Side-chain substitutions in a minibinder against LYR motif-containing protein 2

The target was LYR motif-containing protein 2 from Mesangiospermae.

Target sequence: MVVSFDLQDFIIRARVLKLYRQALRTARRAPPHARAELRQTIRQEIENNRNCNDRQRVRFLISEGLQRLKGLNEMFDMQGHS

Starting binder sequence: SKEQIEFLKKKKEKYKKEIKEGTKAAKEEIKKIEASGDKDAEKEIKGVEFRNSQNVIFKALDIAAVEKALEKAEEEEAAAQ

Predicted structure:
Amino acid sequence: MVVSFDLQDFIIRARVLKLYRQALRTARRAPPHARAELRQTIRQEIENNRNCNDRQRVRFLISEGLQRLKGLNEMFDMQGHS
Amino acid sequence: SKEQIEFLKKKKEKYKKEIKEGTKAAKEEIKKIEASGDKDAEKEIKGVEFRNSQNVIFKALDIAAVEKALEKAEEEEAAAQ
Repeated sequence: MVVSFDLQDFIIRARVLKLYRQALRTARRAPPHARAELRQTIRQEIENNRNCNDRQRVRFLISEGLQRLKGLNEMFDMQGHS
Repeated sequence: SKEQIEFLKKKKEKYKKEIKEGTKAAKEEIKKIEASGDKDAEKEIKGVEFRNSQNVIFKALDIAAVEKALEKAEEEEAAAQ
């Protein structure tokens, strides 16, 4: 059976996964005592949102999330270079 | 400085409060959607959950950045003693 292919849903899901992988990478920059809880929190939220299907809201939130990650990584970069 | 340390501690607590309040607001919004009888309720609820999940994730990362800044500020204060 050929299921109706929706390329936009596929692209959005790939972008959500990429956003969360980047969030997990940024979480590694946390102080050692906070890393495990932070990664657990992020993984729990990833699982909670596997099936979100509101394309317009998800697109907006992906863009917002990427900007937030860029700012956070720049903040960590500045703290490391003091 | 002790003033910088106090400011960072307050900022950390502010982010923790925002996570808690945001999650409470999301739960209240979901209850309203469920009560509405809207056929699209499931879609709307998942969208609210997604927005709250981003709020939780990014505020948790903000807390981690504040904790790293606190660690450095406390080291500098101790070195100045």

All structures and outcomes described here were predicted by computation, and none was measured in an experiment.

Mutant 1. The binder substitution Asp62Lys was predicted to leave the complex about as stable as with the starting design, which remained the current lead. Aspartate had formed a salt bridge with target Arg68, whereas lysine rested against target Leu72. The salt bridge thus appeared dispensable, at least when a long, charged side chain found another contact.

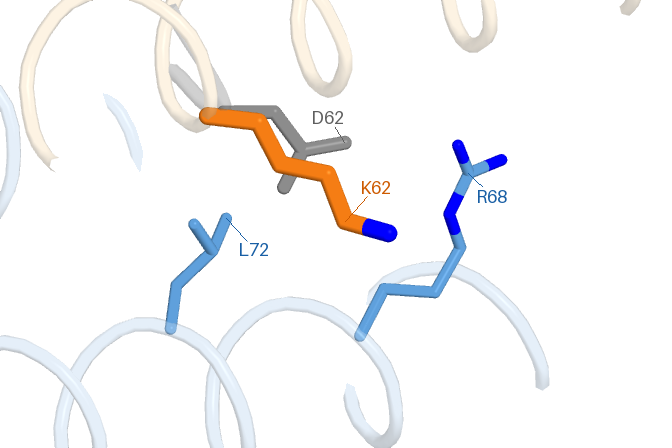
Asp62Lys beside target Arg68 and Leu72, with the old side chain in gray, the new one in orange and target residues in blue. Each close-up shows one of several predicted models, with close polar atoms joined by dashes; the discussion ignores those that don't recur across predictions.

Mutant 2. Phe50Trp with Leu61Met was expected to give a much weaker binder. Binder Phe50 had nestled among target Val16, Tyr20, Asn49, Cys52, Val58 and Leu61, while the binder's own Leu61 had met target Ala23, Thr26, Ala27, Leu38 and Leu72. The mutant could not be placed reliably on the target. Both replacements were hydrophobic, suggesting that shape mattered in at least one of these largely nonpolar sites.

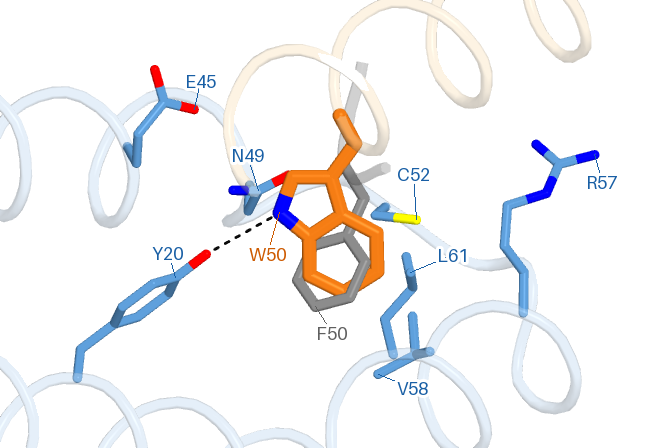
Phe50Trp among target Tyr20, Asn49, Cys52, Val58 and Leu61.

Mutant 3. Ala64Gly and Glu71Gln together were expected neither to help nor to hurt. Without its methyl group, binder position 64 only grazed target Ala30, and position 71 stayed at the fringe of target Pro31. Binder Phe50 also lost contact with target Tyr20, at no evident net cost.

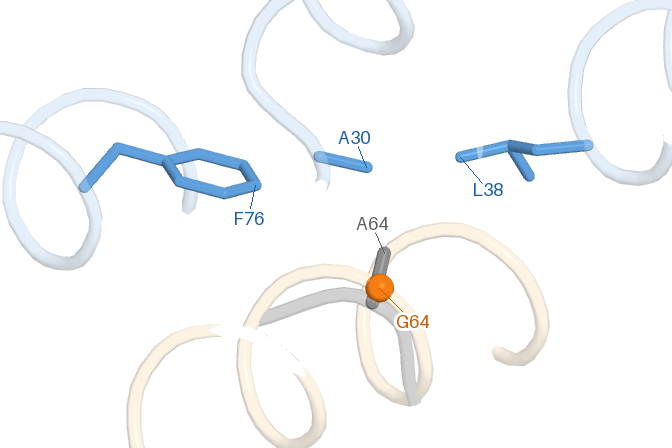
Ala64Gly with target Ala30, Leu38 and Phe76.

Mutant 4. Combining Gly47Ile with Gln54Ile was predicted to destabilize the complex greatly. Binder Ile47 lay against target Asp54 and Arg57, but the backbone hydrogen bond that glycine had made to Arg57 was gone. Binder Gln54 had both touched target Leu61 and hydrogen-bonded to its backbone, whereas Ile54 merely brushed target Leu19 and Arg68. Either branched side chain could have been a poor fit.

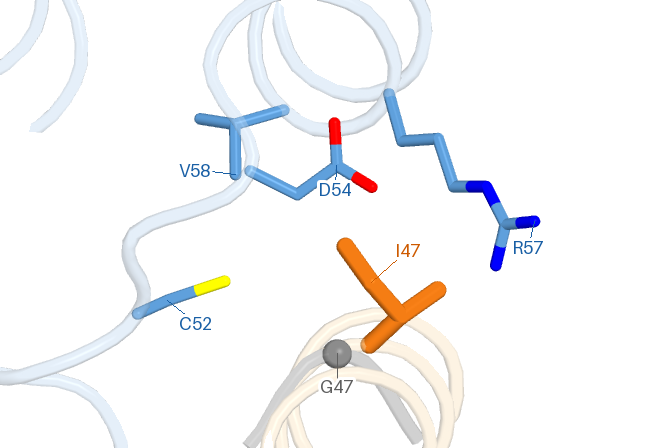
Gly47Ile near target Cys52, Asp54, Arg57 and Val58.

Mutant 5. The design carrying Phe58Ile and Asp62Phe was expected to be a far weaker binder. The ring of binder Phe58 had spanned target Gly65, Arg68, Leu69 and Leu72, and isoleucine reached only Arg68 and Leu69. Binder Phe62 exchanged the salt bridge for contacts with target Leu72 and Met75. A broad ring plausibly suited the hollow left by the target's glycine, although the two effects could not be separated.

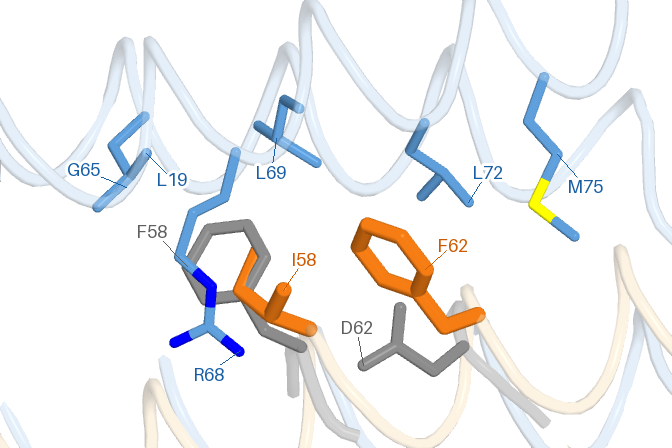
Phe58Ile and Asp62Phe facing target Gly65, Arg68, Leu69, Leu72 and Met75.

Mutant 6. Gln54Ile paired with Leu61Val was expected to hurt severely. No dependable model of the complex emerged, so only the old contacts offered clues. Isoleucine could not reproduce the glutamine's hydrogen bond, and valine may have been too short for the pocket lined by target Ala27, Leu38 and Leu72.

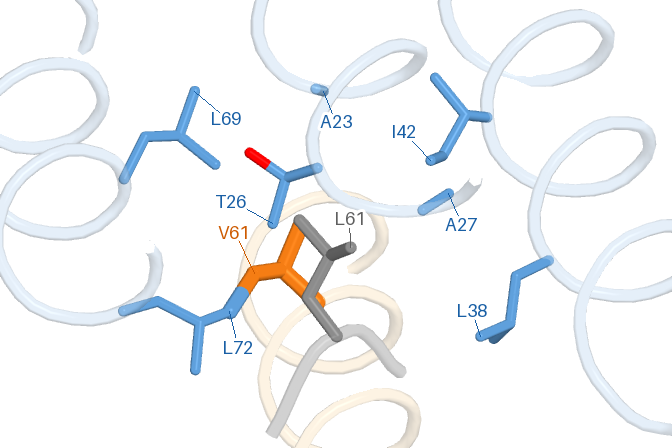
Binder Leu61Val amid target Ala23, Thr26, Ala27, Leu38 and Leu72.

Mutant 7. With Val56Lys and Glu67His, the predicted stability of the complex hardly moved. Binder Lys56 turned a simple contact with target Glu45 into a salt bridge. Binder His67 touched target Pro31 and hydrogen-bonded to His33, both scarcely reached by the glutamate. These polar gains may have done little more than replace interactions with water, and neither substitution was kept.

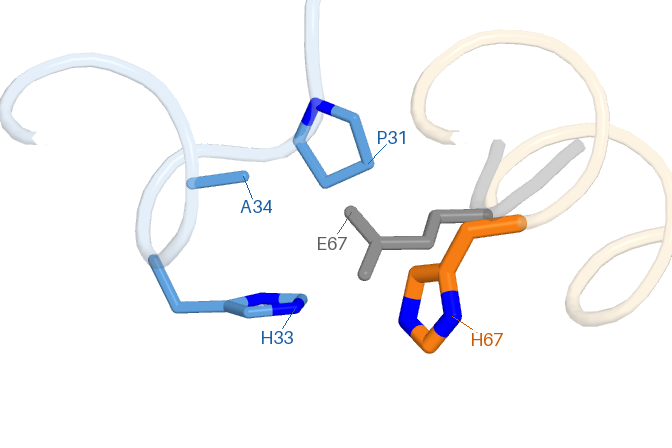
Glu67His next to target Pro31, His33 and Ala34.

Mutant 8. Gln54Leu alone was expected to yield a binder about as strong as the current lead. Leucine gave up the hydrogen bond to the backbone of target Leu61, but stayed against that residue and also reached target Leu19. Nonpolar contact apparently could stand in for the bond. Any trouble with isoleucine here was therefore more likely due to its branching next to the backbone.

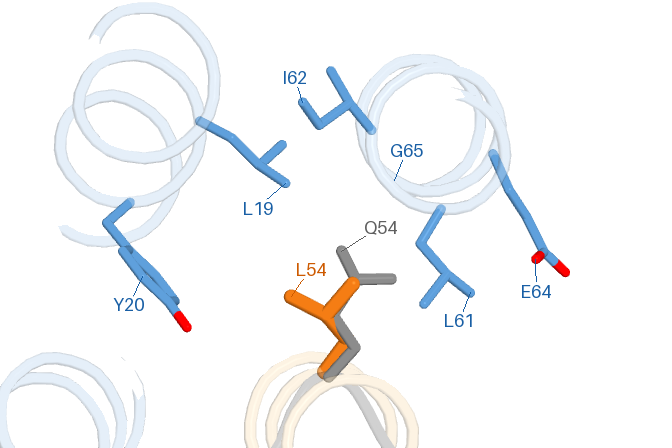
Gln54Leu with target Leu19, Tyr20, Leu61 and Gly65.

Mutant 9. Lys43Arg together with Ser53Gly was predicted to stabilize the complex, and this mutant became the current lead. Binder Arg43 retained the lysine's contact with target Asp54 and extended along the loop to Asn53. Binder Gly53 gave up the serine's hydrogen bonds to target Glu45 and Asn49, while binder Arg51 came near the similarly charged target Arg57. The gain could have come from arginine's broader reach, from the room that glycine freed, or from both.

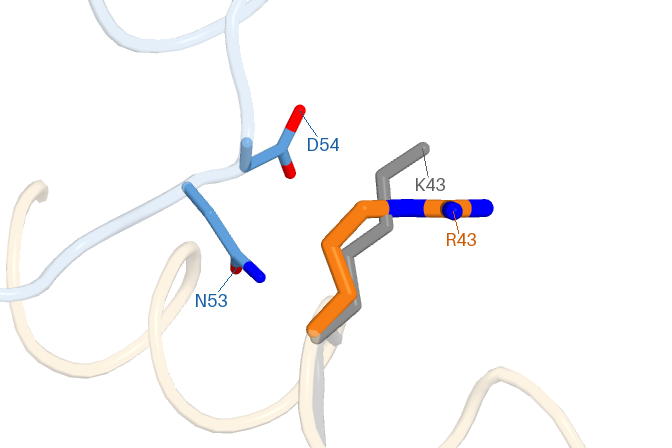
Lys43Arg beside target Asn53 and Asp54.

Mutant 10. Arg43Val and Leu61Val, introduced into the new lead, were expected to make it a much weaker binder. The model gave no trustworthy binding arrangement. Valine would probably have fallen short both of target Asn53 and Asp54, which the arginine had touched, and of the leucine's nonpolar pocket. Leu61Val had now appeared in two large predicted losses, each time with a different partner.

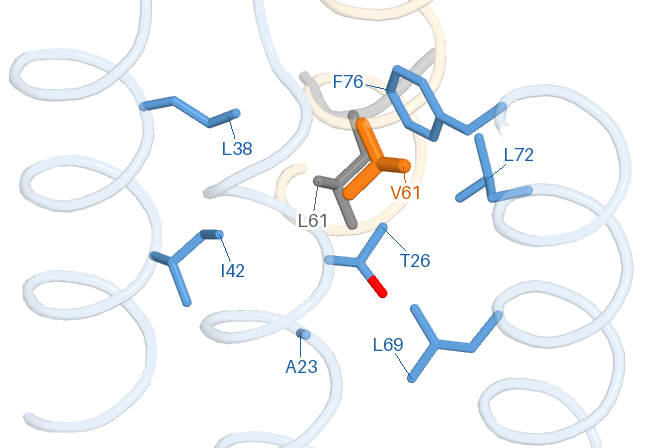
Binder Leu61Val, overlaid on the earlier design's pose, with target Thr26, Leu38, Ile42 and Leu72.

Mutant 11. The single substitution Val48Gly was predicted to destabilize the complex sharply. Binder Val48 had only skimmed target Arg57, yet the mutant could not be positioned with any certainty. Interface contacts did not explain this. Glycine may have loosened the binding helix at this point or removed packing within the binder itself.

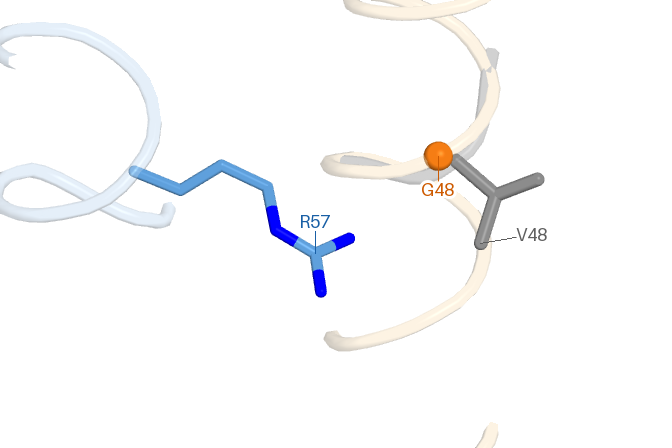
Val48Gly and target Arg57.

Mutant 12. Gln54Ile combined with Lys59Leu was expected to hurt considerably. Binder Ile54 again lost the hold on target Leu61, this time making only glancing contact with target Leu19 and Tyr20. Binder Leu59 removed a positive charge from beside target Arg68, but any relief was outweighed. Binder Arg43 also left target Asn53, and binder Lys72 lost a hydrogen bond to target Ser82. The recurring Ile54 was the likelier cause, though it was not isolated.

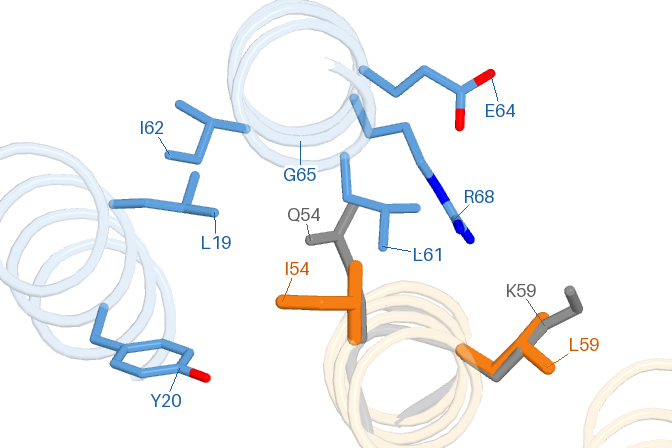
Gln54Ile and Lys59Leu opposite target Leu19, Tyr20, Leu61 and Arg68.

Mutant 13. Ala69Gln made no appreciable difference to predicted stability. The longer binder side chain settled against target Gln79, which alanine had hardly reached, while binder Lys46 lost contact with target Cys52. The two changes may have offset each other, or both may have been minor.

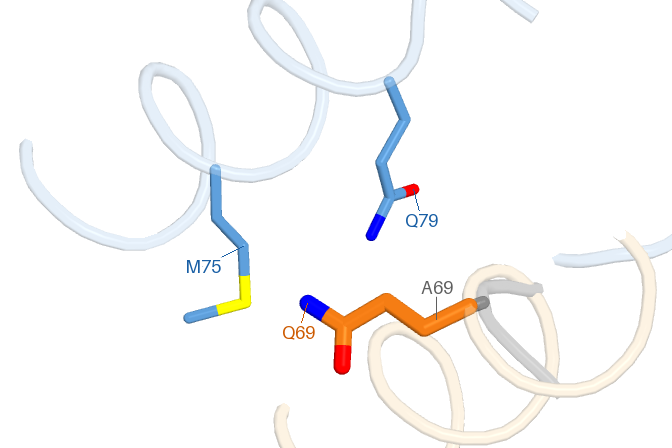
Ala69Gln near target Met75 and Gln79.

Mutant 14. The mutant with Gly53His and Val56Asn was expected to be a weaker binder. Where the old residues had made only marginal contact, both new ones hydrogen-bonded to target Glu45, and His53 also met target Asn48 and Asn49. Binder Arg43, however, slipped off target Asn53. The histidine's bulk may have shifted the helix, or burying these polar groups may have cost more than their bonds returned.

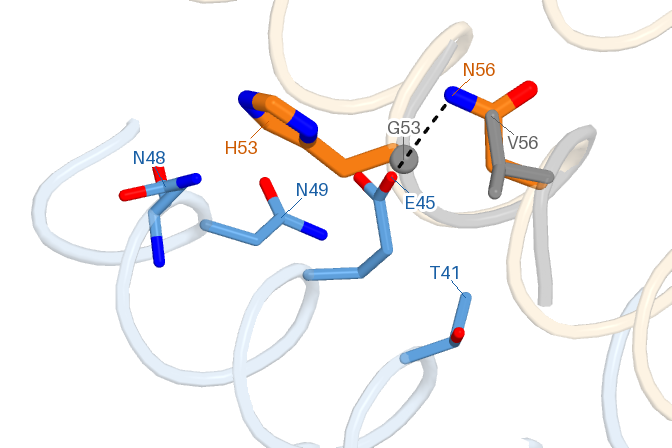
Gly53His and Val56Asn with target Thr41, Glu45, Asn48 and Asn49.

Mutant 15. On its own, Phe50Val was predicted to destabilize the complex profoundly. Valine still touched target Asn49 and Cys52, but lost Val16, Tyr20, Val58 and Leu61, along with the backbone hydrogen bond to Asn49. Binder Arg43 and Lys46 also came away from the neighboring target loop. The ring thus appeared to anchor this whole stretch of the helix by filling a hydrophobic pocket too deep for valine.

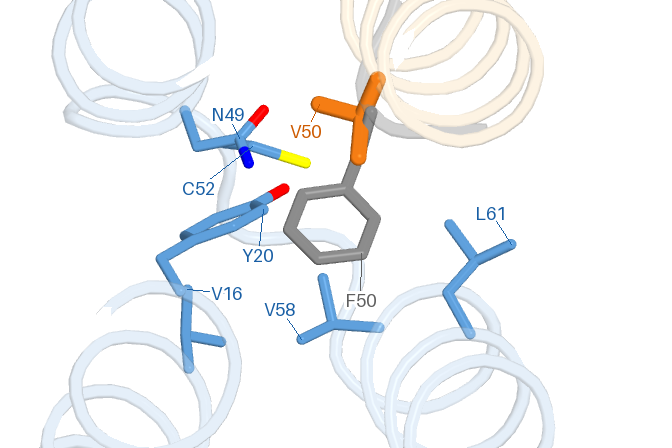
Phe50Val among target Val16, Tyr20, Asn49, Cys52, Val58 and Leu61.

Mutant 16. Asp62Leu was expected to hurt. Binder Leu62 traded the salt bridge with target Arg68 for contacts with target Leu72 and Met75, and the hydrogen bond from binder Lys72 to target Ser82 disappeared. Because lysine had been tolerated here in the starting design, the missing salt bridge was an incomplete explanation. The position may have been partly exposed to water and better served by a charged side chain of either sign.

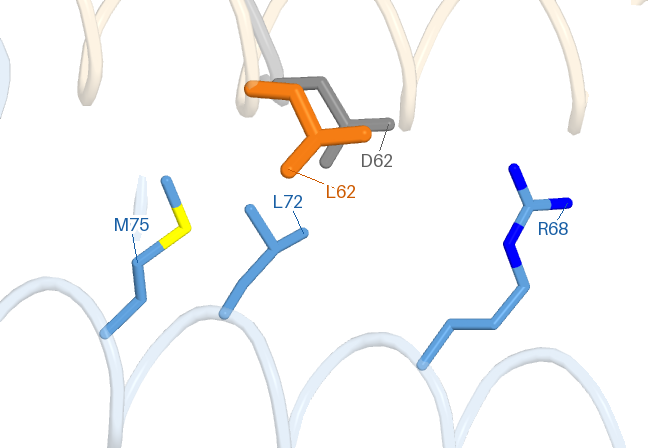
Asp62Leu beside target Arg68, Leu72 and Met75.

Mutant 17. Ala65Val was expected to produce a stronger binder, and it was carried into the current lead. Like alanine, binder Val65 lay against target Met75 and Phe76 and made a backbone hydrogen bond to target Gln79, so its extra methyl groups probably filled the same nonpolar patch more snugly. Binder Glu67 also gained contact with target Pro31, and binder Lys59 no longer sat close to the positive charge of target Arg68.

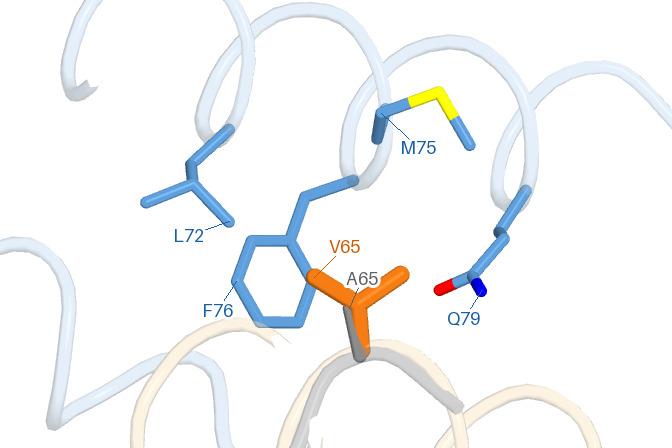
Ala65Val facing target Leu72, Met75, Phe76 and Gln79.

Mutant 18. Lys46Gln with Glu49Asn was predicted neither to stabilize nor to destabilize the complex, and the pair was not retained. Binder Gln46 preserved the contact with target Cys52 and added a hydrogen bond to the backbone of target Asn53. Binder position 49 remained almost out of reach of target Asn49. Once again, an added polar contact brought no evident benefit.

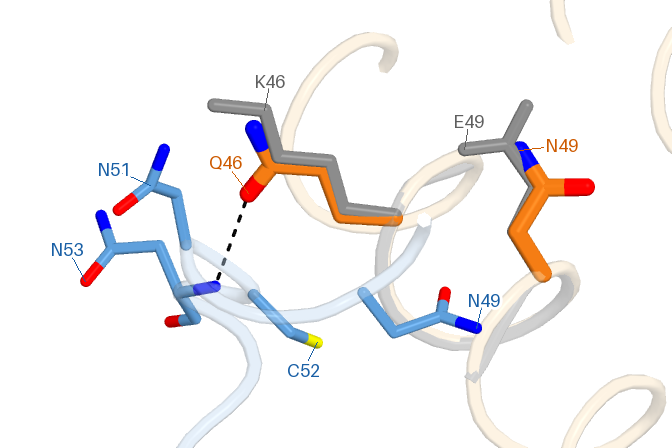
Binder Lys46Gln and Glu49Asn alongside target Asn49, Asn51, Cys52 and Asn53.

Mutant 19. The charge reversal Arg51Glu left expected binding strength essentially unchanged, and the current lead stood. Binder Glu51 leaned on target Leu61 as arginine had, and gained a salt bridge with target Arg57. The shared contact may have mattered more than the sign of the charge.

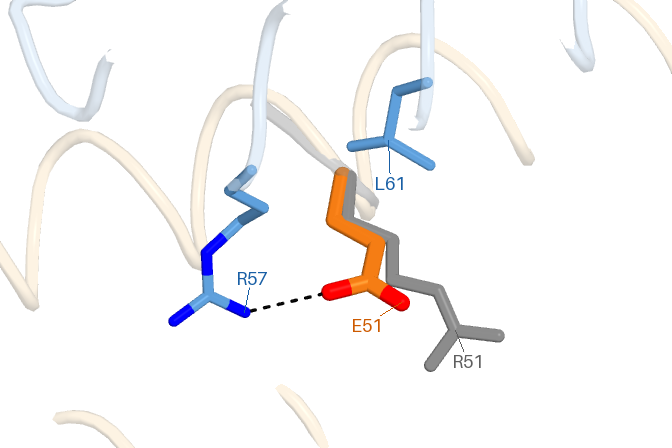
Arg51Glu with target Arg57 and Leu61.

The best design overall was mutant 17, which carried Lys43Arg, Ser53Gly and Ala65Val. It was expected to be a far stronger binder than the starting design, and its interface was modelled with confidence.

Final binder sequence: SKEQIEFLKKKKEKYKKEIKEGTKAAKEEIKKIEASGDKDAEREIKGVEFRNGQNVIFKALDIAVVEKALEKAEEEEAAAQ

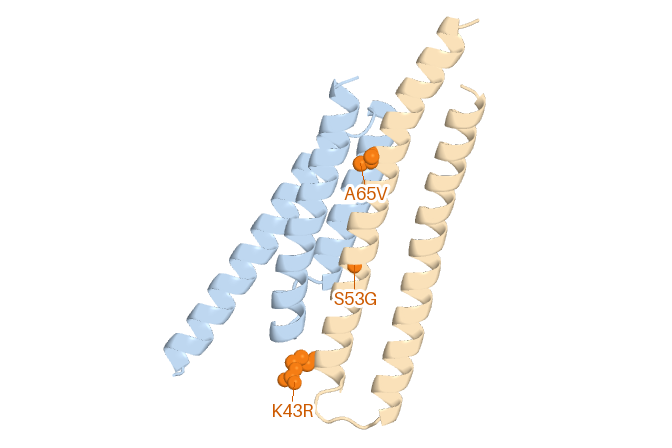
The whole final complex, with the target in pale blue, the binder in pale orange and the side chains that differ from the start as orange spheres.

The predictions favored a single binder helix presenting a row of well-fitted hydrophobic side chains. The clearest requirement was a large side chain at binder position 50, where phenylalanine reached target Val16, Val58 and Leu61. Binder Phe58, over target Gly65 and Leu69, and binder Leu61, against target Ala27, Leu38 and Leu72, also appeared important, although each was changed only in pairs. Binder Ile57 met target Tyr20 and Ile42 but was never varied. At binder position 65, valine was preferred to alanine against target Met75 and Phe76.

Around this core, the predictions favored a binder with Arg43 and Gly53 as a pair, glutamine or leucine at 54, a charged residue at 62 and valine retained at 48. They disfavored valine at 50, glycine at 48 and leucine at 62, as well as His53 with Asn56 and every combination that placed isoleucine at 54 or replaced the binder's Phe58 or Leu61. Extra hydrogen bonds and salt bridges generally brought no predicted gain, so the better prospect against this target lay in preserving the hydrophobic anchors and filling nearby nonpolar space in small steps.